# Nanobody substitutions at the surface of ribonuclease VapC

The target was VapC from Pseudomonadota, a ribonuclease of the kind found in bacterial toxin–antitoxin systems. The site comprised mainly two helical stretches and the loop and strand segments beside them, mixing hydrophobic and charged side chains.

Target sequence: MVSGYLLDTNMLIAAIKGRSPVREKLETVDASQLLVSPIVLGELLTGVEKSQRRSSNRKRLLDVLTGLRMVDLQPEVAVLYGQVRAALESAGTPIGANDLWIAAHALSLEAVVVTDNEREFCRVSGLNVENWLV

Starting nanobody (VHH): QVQLVESGGGLVQAGGSLRLSCAASGYTDDILSVGWFRQAPGKEREGVAAMQLETDFTLYADSVKGRFTISRDKGKNTVYLQMDSLKPEDTATYYCAALPKHRSYYGKYQWGQGTQVTVSS

In silico complex, binder last:
């Protein structure tokens, strides 16, 4: 059994908007398998704070978070972060800083990263990646 | 199936306080999160507060932030909404909702029957 699906920010935004095929996939996955990292929550909350529709978008985020499982960043994630970052820098194929944390978090959970940024996340050795926009 | 029963509503003057309770029966380790929602006549139901039961993480709507507090009592399978500094615009039917772990995201909330909160000016 897959431990879970760690959704990146773009996937969560697509889910909030009810966009297919993310919407159909969410209908088939148990709520306990839908994981949200504090990194992704922070990106979503940044967007809410910058929005001219702040209260409306915060209400939407409340609705989404009721249906998702927040998972903490344990210190062991930092060990994986260091390993992943060093490997990517040695290969000359860096990824974004927040994406690094998301990847390390997913590795620590043995979870699948769900993202439309497959090219960057697939650079991370041992990471399972799915794209629910295709 | 989890059944949810809200209580604690009533009539209160502006500036007053109420504490809503959401008692779960059949409640087990199967609940992932609980939210409080409200619906005023002629308006859409809106989220007010949510709690993730594994982490105790909470999030509030801007309109209630600093005035409302969601909490729970694990021993009684009960989630609470403490409502302070109430305003007439808080008048609504308040519902609790729970998402079981083994249900899909969209269509499987368990809803309570609702409790009326009326805030007089």
């Amino acid at each position: 059994m897959v431990s879970g699906y760690l959704l990146d920010t773009n996937m969560l935004i697509a889910a909030i908007k009810g966009r297919s095929p993310v919407r159909e996939k969410l209908e088939t996955v148990d709520a306990s398998q839908l994981l949200v990292s504090p990194i992704v929550l922070g990106e979503l909350l940044t967007g809410v704070e910058k929005s001219q529709r702040r209260s409306s978008n915060r209400k939407r985020l409340l609705d989404v978070l009721t249906g998702l499982r927040m998972v903490d960043l344990q210190p062991e994630v930092a060990v994986l972060y260091g390993q992943v970052r060093a490997a990517l820098e040695s290969a000359g194929t860096p990824i974004g800083a927040n994406d690094l944390w998301i990847a390390a978090h997913a590795l620590s959970l043995e979870a699948v990263v769900v993202t439309d940024n497959e090219r960057e996340f697939c650079r991370v050795s041992g990471l399972n990646v799915e794209n629910w926009l295709v | 199936q989890v059944q949810l029963v809200e209580s604690g509503g009533g009539l209160v003057q502006a500036g007053g306080s109420l504490r809503l309770s959401c008692a779960a029966s059949g409640y087990t380790d199967d609940i992932l999160s609980v939210g409080w929602f409200r619906q005023a006549p002629g308006k859409e139901r809106e989220g007010v507060a949510a709690m993730q039961l594994e982490t105790d993480f909470t999030l509030y709507a801007d309109s209630v932030k600093g005035r409302f507090t969601i909490s729970r009592d694990k021993g009684k399978n009960t989630v609470y909404l403490q409502m302070d500094s109430l305003k007439p615009e808080d008048t609504a039917t308040y519902y609790c909702a729970a998402l079981p772990k083994h249900r899909s995201y969209y269509g499987k909330y368990q809803w309570g029957q609702g409790t009326q909160v009326t805030v007089s000016s």

Every structure and binding outcome described here was computed, not measured. Numbering is sequential along each chain and follows no antibody scheme. Each round altered the template, the best nanobody so far, and was compared with it.

## 1. F57R and Y105N

Together, F57R in CDR2 and Y105N in CDR3 greatly reduced predicted binding. F57 had rested against target L41, and Y105 against target L26, V64, G67 and L68. The variant could not be docked reliably. Replacing aromatic rings with polar groups probably weakened these hydrophobic contacts, although the two effects were not separated.

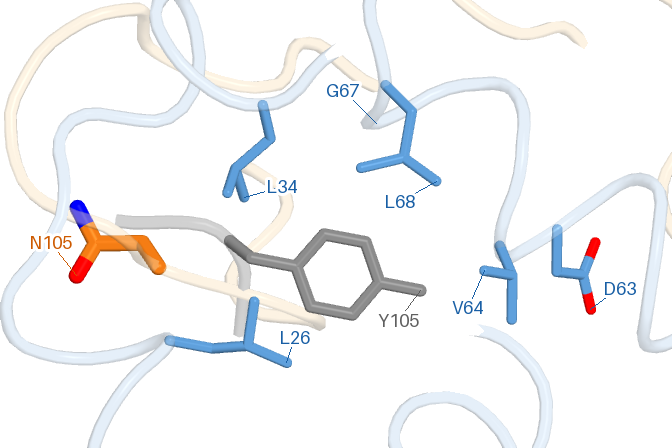
Y105N near target L26, V64, G67 and L68, with the old side chain gray, the new one orange and target residues blue. Only one of the repeated predictions is pictured each time, with dashes for its possible hydrogen bonds; the discussion ignores those that don't recur across predictions.

## 2. H102G and Y106S

The CDR3 substitutions H102G and Y106S improved predicted binding, and both entered the template. G102 used its backbone to retain the hydrogen bond that H102 had made with target D30. Y106 had lain across target R23, L26 and E27, whereas S106 hydrogen-bonded to E27 through both backbone and hydroxyl. Smaller residues may have let the loop approach these acidic groups more favorably, but neither substitution could be credited alone.

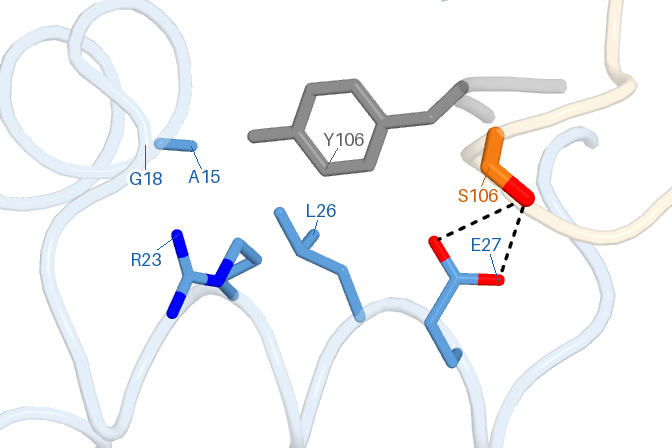
Y106S beside target R23, L26 and E27.

## 3. S104G

S104G in CDR3 brought a predicted loss. Serine had grazed target E27, V29 and A31, while glycine grazed only V29. Elsewhere, binder L32 lost contact with target R69, and binder T55 with target D72. These changes did not establish a clear cause.

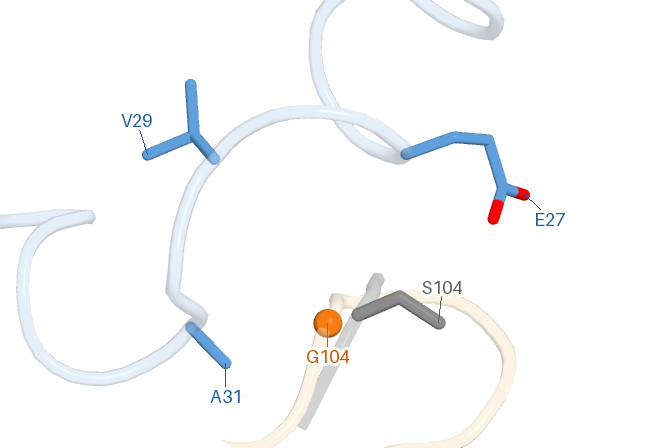
S104G near target E27, V29 and A31.

## 4. Q52Y and K101Q

Predicted binding fell sharply with Q52Y in CDR2 and K101Q in CDR3. Q52 had hydrogen-bonded to the backbone of target L65, L68 and M70, while K101 had leaned on target S32. No dependable complex emerged. A bulky tyrosine was unlikely to reproduce the bonding of the glutamine amide, though K101Q may also have contributed.

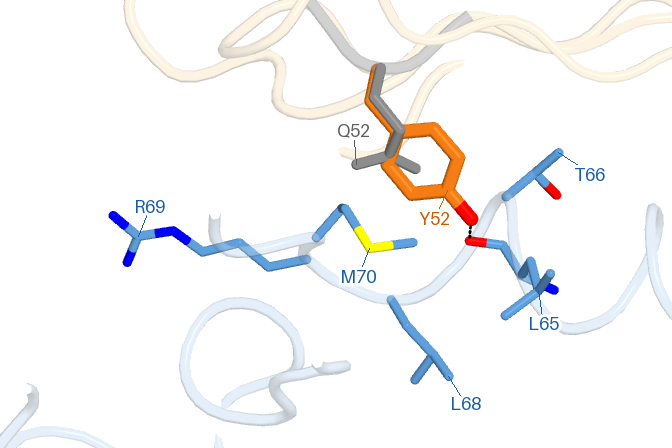
Q52Y beside target L65, L68 and M70.

## 5. S106R

With S106R in CDR3, predicted binding was reduced. Arginine formed a salt bridge with target E27, but gave up serine's hydrogen bonds to that residue and brought positive charge close to target R23. The repulsion and lost bonds plausibly outweighed the new ion pair.

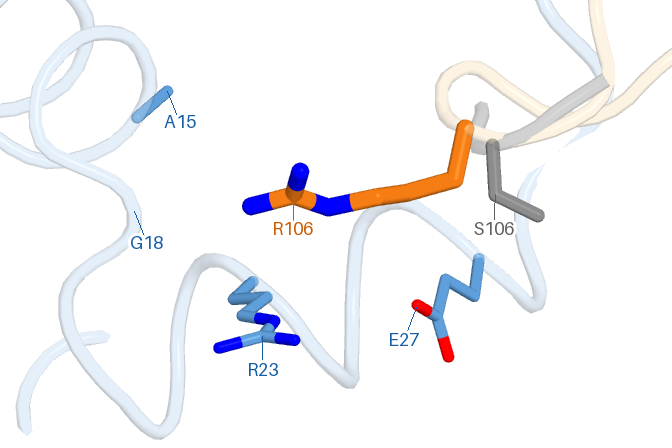
S106R near target R23 and E27.

## 6. G35N, Q52I, T55R and K108N

Combining G35N, Q52I, T55R and K108N, spread across the three CDRs, produced a large predicted loss. In the template, G35 had skimmed target T66, T55 had contacted target D72, and K108 had lain against target A31 and G67. The variant's placement was uncertain. Isoleucine could not supply the side-chain hydrogen bonds of Q52, but any of the substitutions might have been harmful.

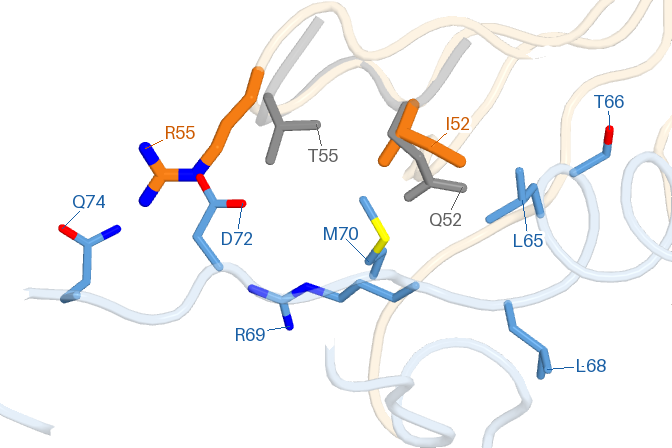
Q52I and T55R, overlaid on the template's pose, near target L65, L68, M70 and D72.

## 7. Y109W

Y109W in CDR3 reduced predicted binding. Tryptophan preserved the contacts with target T66 and G67 but lost tyrosine's hydrogen bonds to target D63 and G67. Framework residue F37 also drew away from target T66, suggesting that the larger ring disturbed the surrounding fit.

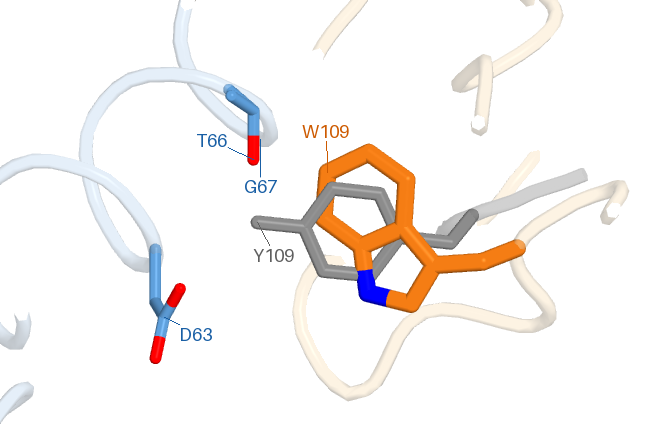
Y109W beside target D63, T66 and G67.

## 8. K101R and S104D

A large predicted loss followed K101R and S104D in CDR3. R101 still touched target S32 but approached the similarly charged target R69. D104 pressed against target E27, where S104 had made only glancing contact, and binder S106 lost its hydrogen bonds to E27. Either placement of like charges could have been responsible.

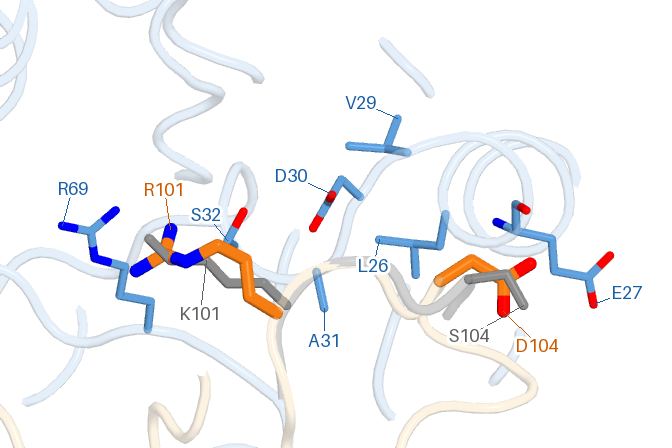
S104D and K101R near target E27, S32 and R69.

## 9. Q52M

Q52M alone greatly reduced predicted binding, leaving no credible binding mode. Methionine is close to glutamine in size but lacks the amide that had bonded to the backbone of target L65, L68 and M70. This pointed to a need for hydrogen bonding at this CDR2 position, consistent with the tyrosine and isoleucine variants.

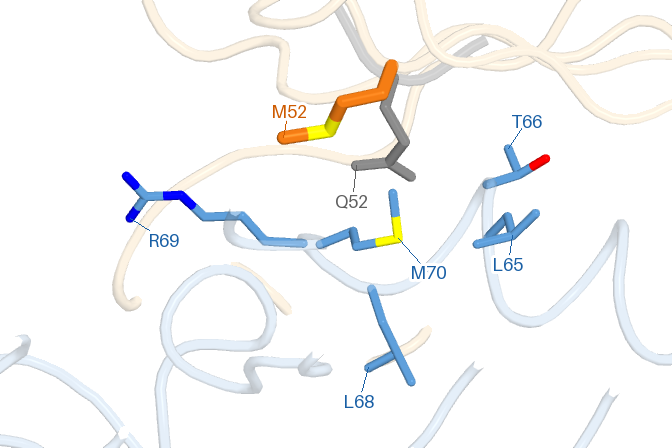
Q52M, overlaid on the template's pose, beside target L65, L68 and M70.

## 10. S33M and K101S

S33M in CDR1 and K101S in CDR3 caused a steep predicted loss. S33 had sat against target T66 and hydrogen-bonded to its backbone, and K101 had contacted target S32. The complex could not be modelled with confidence. Methionine's length and missing hydroxyl offered a likely explanation, but the effect of shortening K101 was unresolved.

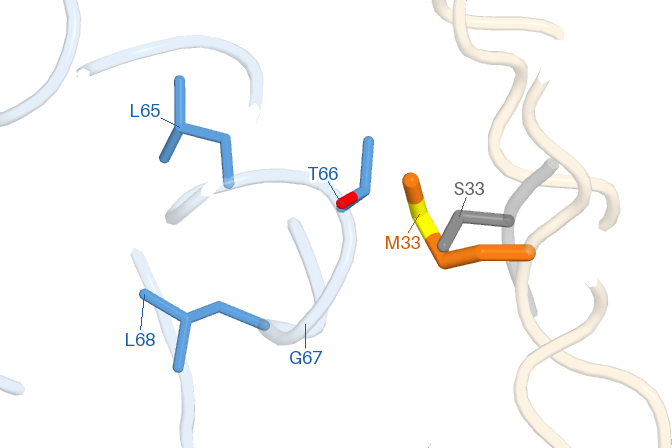
S33M near target L65, T66, G67 and L68.

## 11. S33Y and E54L

Predicted binding was again much reduced by S33Y in CDR1 with E54L in CDR2. Tyrosine added bulk where serine had bonded to target T66, and leucine could not maintain the salt bridge from E54 to target R69. With no reliable placement, their contributions could not be distinguished.

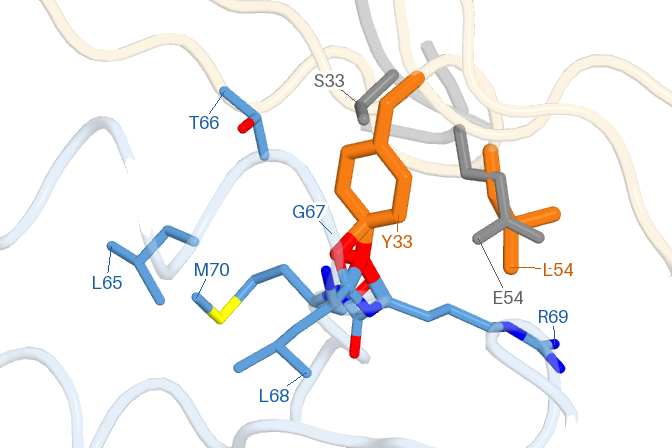
S33Y and E54L near target T66, L68 and R69.

## 12. Y105I

Y105I in CDR3 gave a predicted loss. Isoleucine retained tyrosine's contacts with target L26 and L34 and added target A31 and G67. However, binder L32, F37 and E46 lost their contacts with target R69, T66 and K59, respectively. The aromatic ring may have seated the whole nanobody better than a branched side chain.

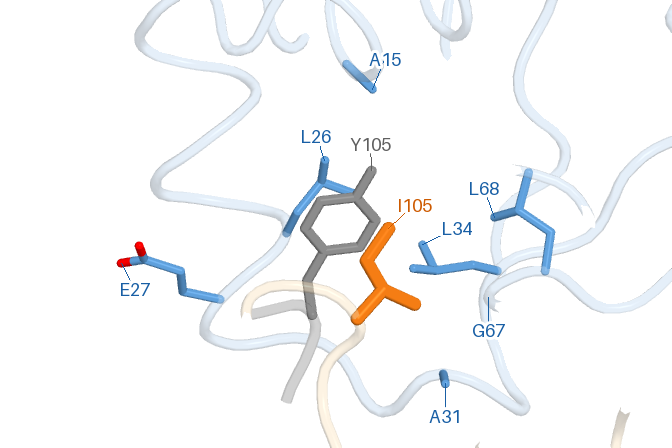
Y105I among target L26, A31, L34 and G67.

## 13. L32F

L32F in CDR1 improved predicted binding and was carried forward. Like leucine, phenylalanine lay against target S32 and R69. Binder E54 gained packing against R69, while binder K101 left target S32. The flat ring may have offered a better surface for the target arginine, possibly through a cation–π interaction.

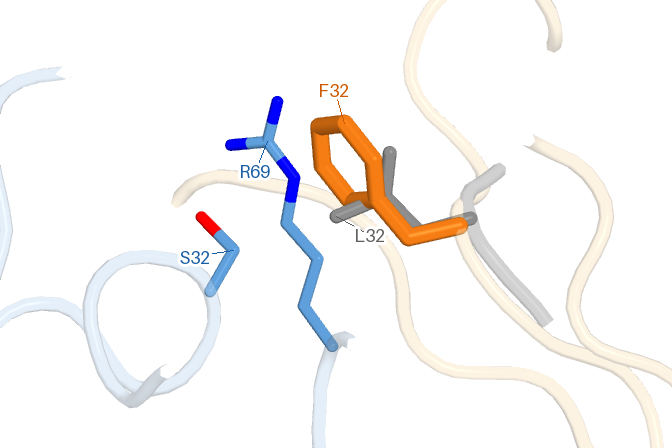
L32F beside target S32 and R69.

## 14. T55V, T58A, S104G and Y109I

T55V and T58A in CDR2, with S104G and Y109I in CDR3, yielded a predicted gain, and all were retained. V55 extended threonine's contact with target D72 to M70 and V71, plausibly benefiting from its nonpolar surface. I109 stayed against target T66 and G67 without tyrosine's hydrogen bonds to target D63, so those bonds appeared dispensable. Neither A58 nor G104 contacted the target consistently. S104G had been unfavorable alone, so its effect either depended on context or was outweighed here.

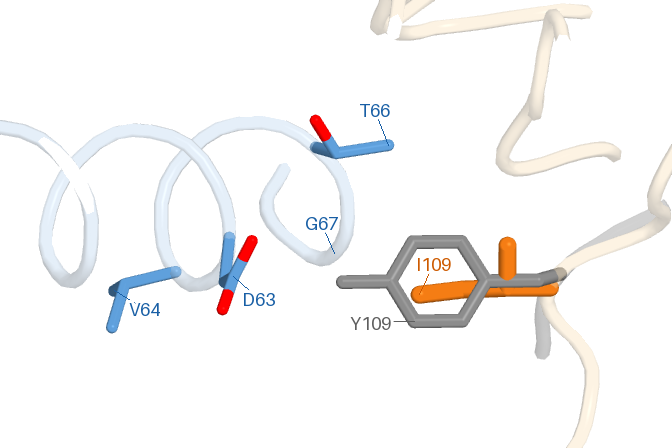
Y109I near target D63, T66 and G67.

## 15. S33Y

Without an accompanying substitution, S33Y in CDR1 still greatly reduced predicted binding, and no convincing complex was obtained. Serine had fitted against target T66 and bonded to its backbone. Together with the methionine variant, this suggested room for only a small side chain.

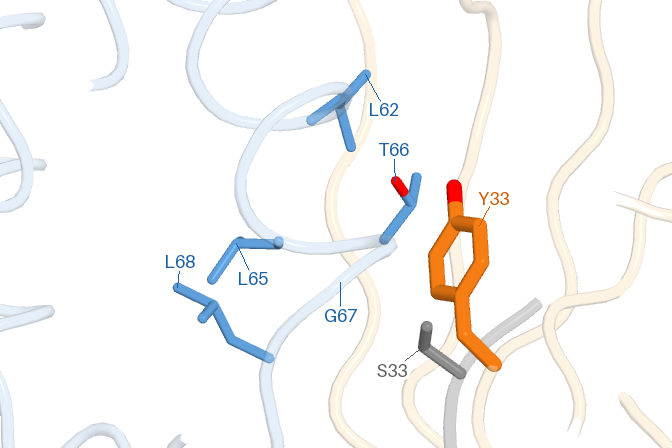
S33Y near target L65, T66, G67 and L68.

## 16. P100T

Predicted binding improved with P100T in CDR3, which joined the template. Both residues only brushed target A31, so any benefit was probably indirect. Binder G102 regained its backbone hydrogen bond to target D30, and binder R103 settled against target T28 and bonded to its backbone, although binder I109 left target G67. Removing proline's constraint may have let the loop adjust.

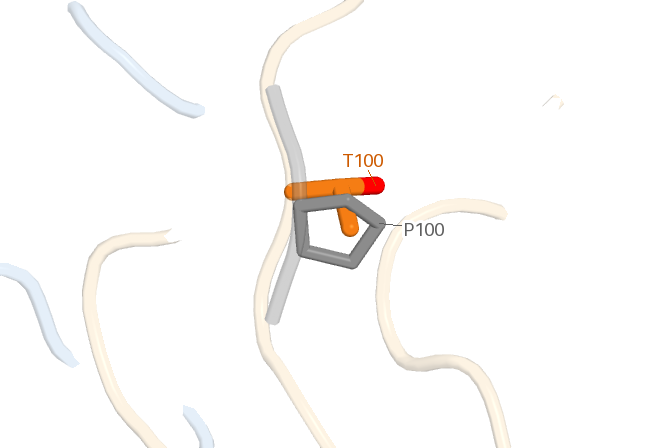
P100T, with no target residue close enough to be drawn.

## 17. A97D

A97D, at the base of CDR3, led to a large predicted loss. Aspartate, like alanine, made only marginal contact with target T66. Binder S33 and R103 lost hydrogen bonds to the backbone of target L68 and T28, respectively. An unpaired charge in a probably sheltered position may have distorted the loops.

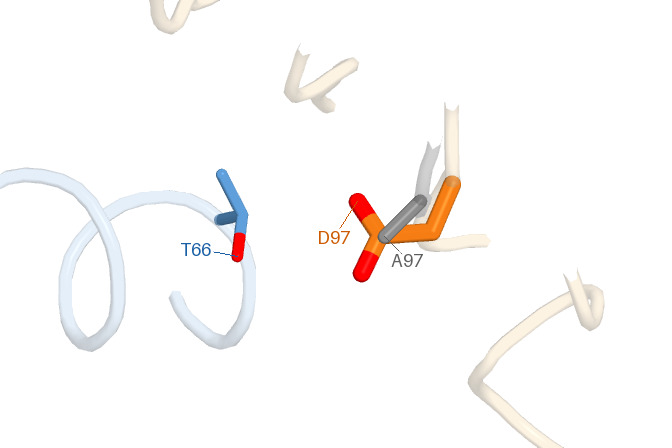
A97D near target T66.

## 18. R103K

R103K in CDR3 left predicted binding essentially unchanged, and the template kept arginine. Lysine remained against target T28 but lacked the hydrogen bond to its backbone, which therefore seemed to contribute little.

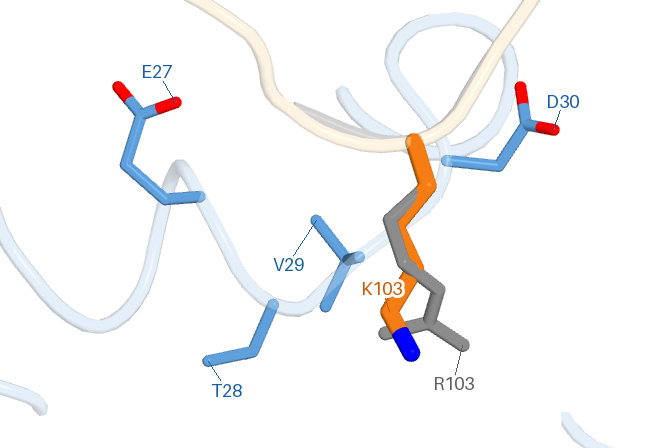
R103K near target E27, T28, V29 and D30.

## The final design and the preferences of the site

The best design came from round 16 and carried L32F, T55V, T58A, P100T, H102G, S104G, Y106S and Y109I. Its predicted binding was greatly improved over the start, and its interface was modelled with confidence.

Final nanobody: QVQLVESGGGLVQAGGSLRLSCAASGYTDDIFSVGWFRQAPGKEREGVAAMQLEVDFALYADSVKGRFTISRDKGKNTVYLQMDSLKPEDTATYYCAALTKGRGYSGKIQWGQGTQVTVSS

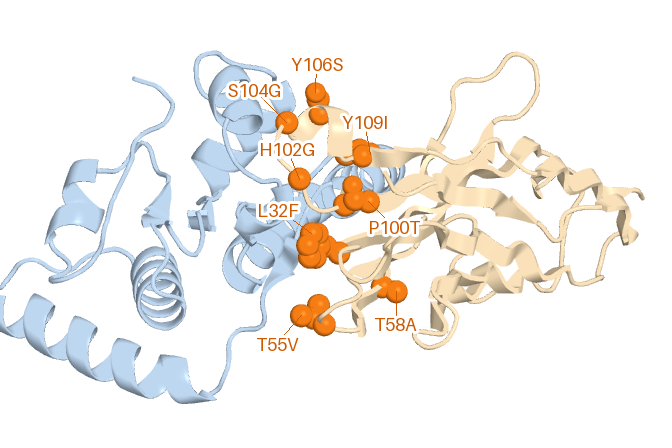
The final complex, with the target pale blue, the binder pale orange and side chains that differ from the start shown as orange spheres.

The predictions favored polar anchors on the exposed backbone of the target's L65–M70 segment: a glutamine amide at binder position 52 and a small serine at 33. They also favored aromatic rings at binder 32, against target R69, and at 105, against target L26 and L34. The best CDR3 had threonine rather than proline at 100, and small residues at 102, 104 and 106 that bonded to target E27, D30 and A31. Position 103 accepted arginine or lysine.

Other contacts persisted without being tested individually. Binder F57 and L59 covered target leucines, while binder E46, E54 and D62 formed salt bridges with target K59, R69 and the R54/R58 pair, respectively.

The predictions argued against removing the amide at binder 52, adding bulk at 33 or 109, and introducing an acid at 97. They also disfavored variants that placed new positive charge near target R23 or R69, or negative charge against target E27.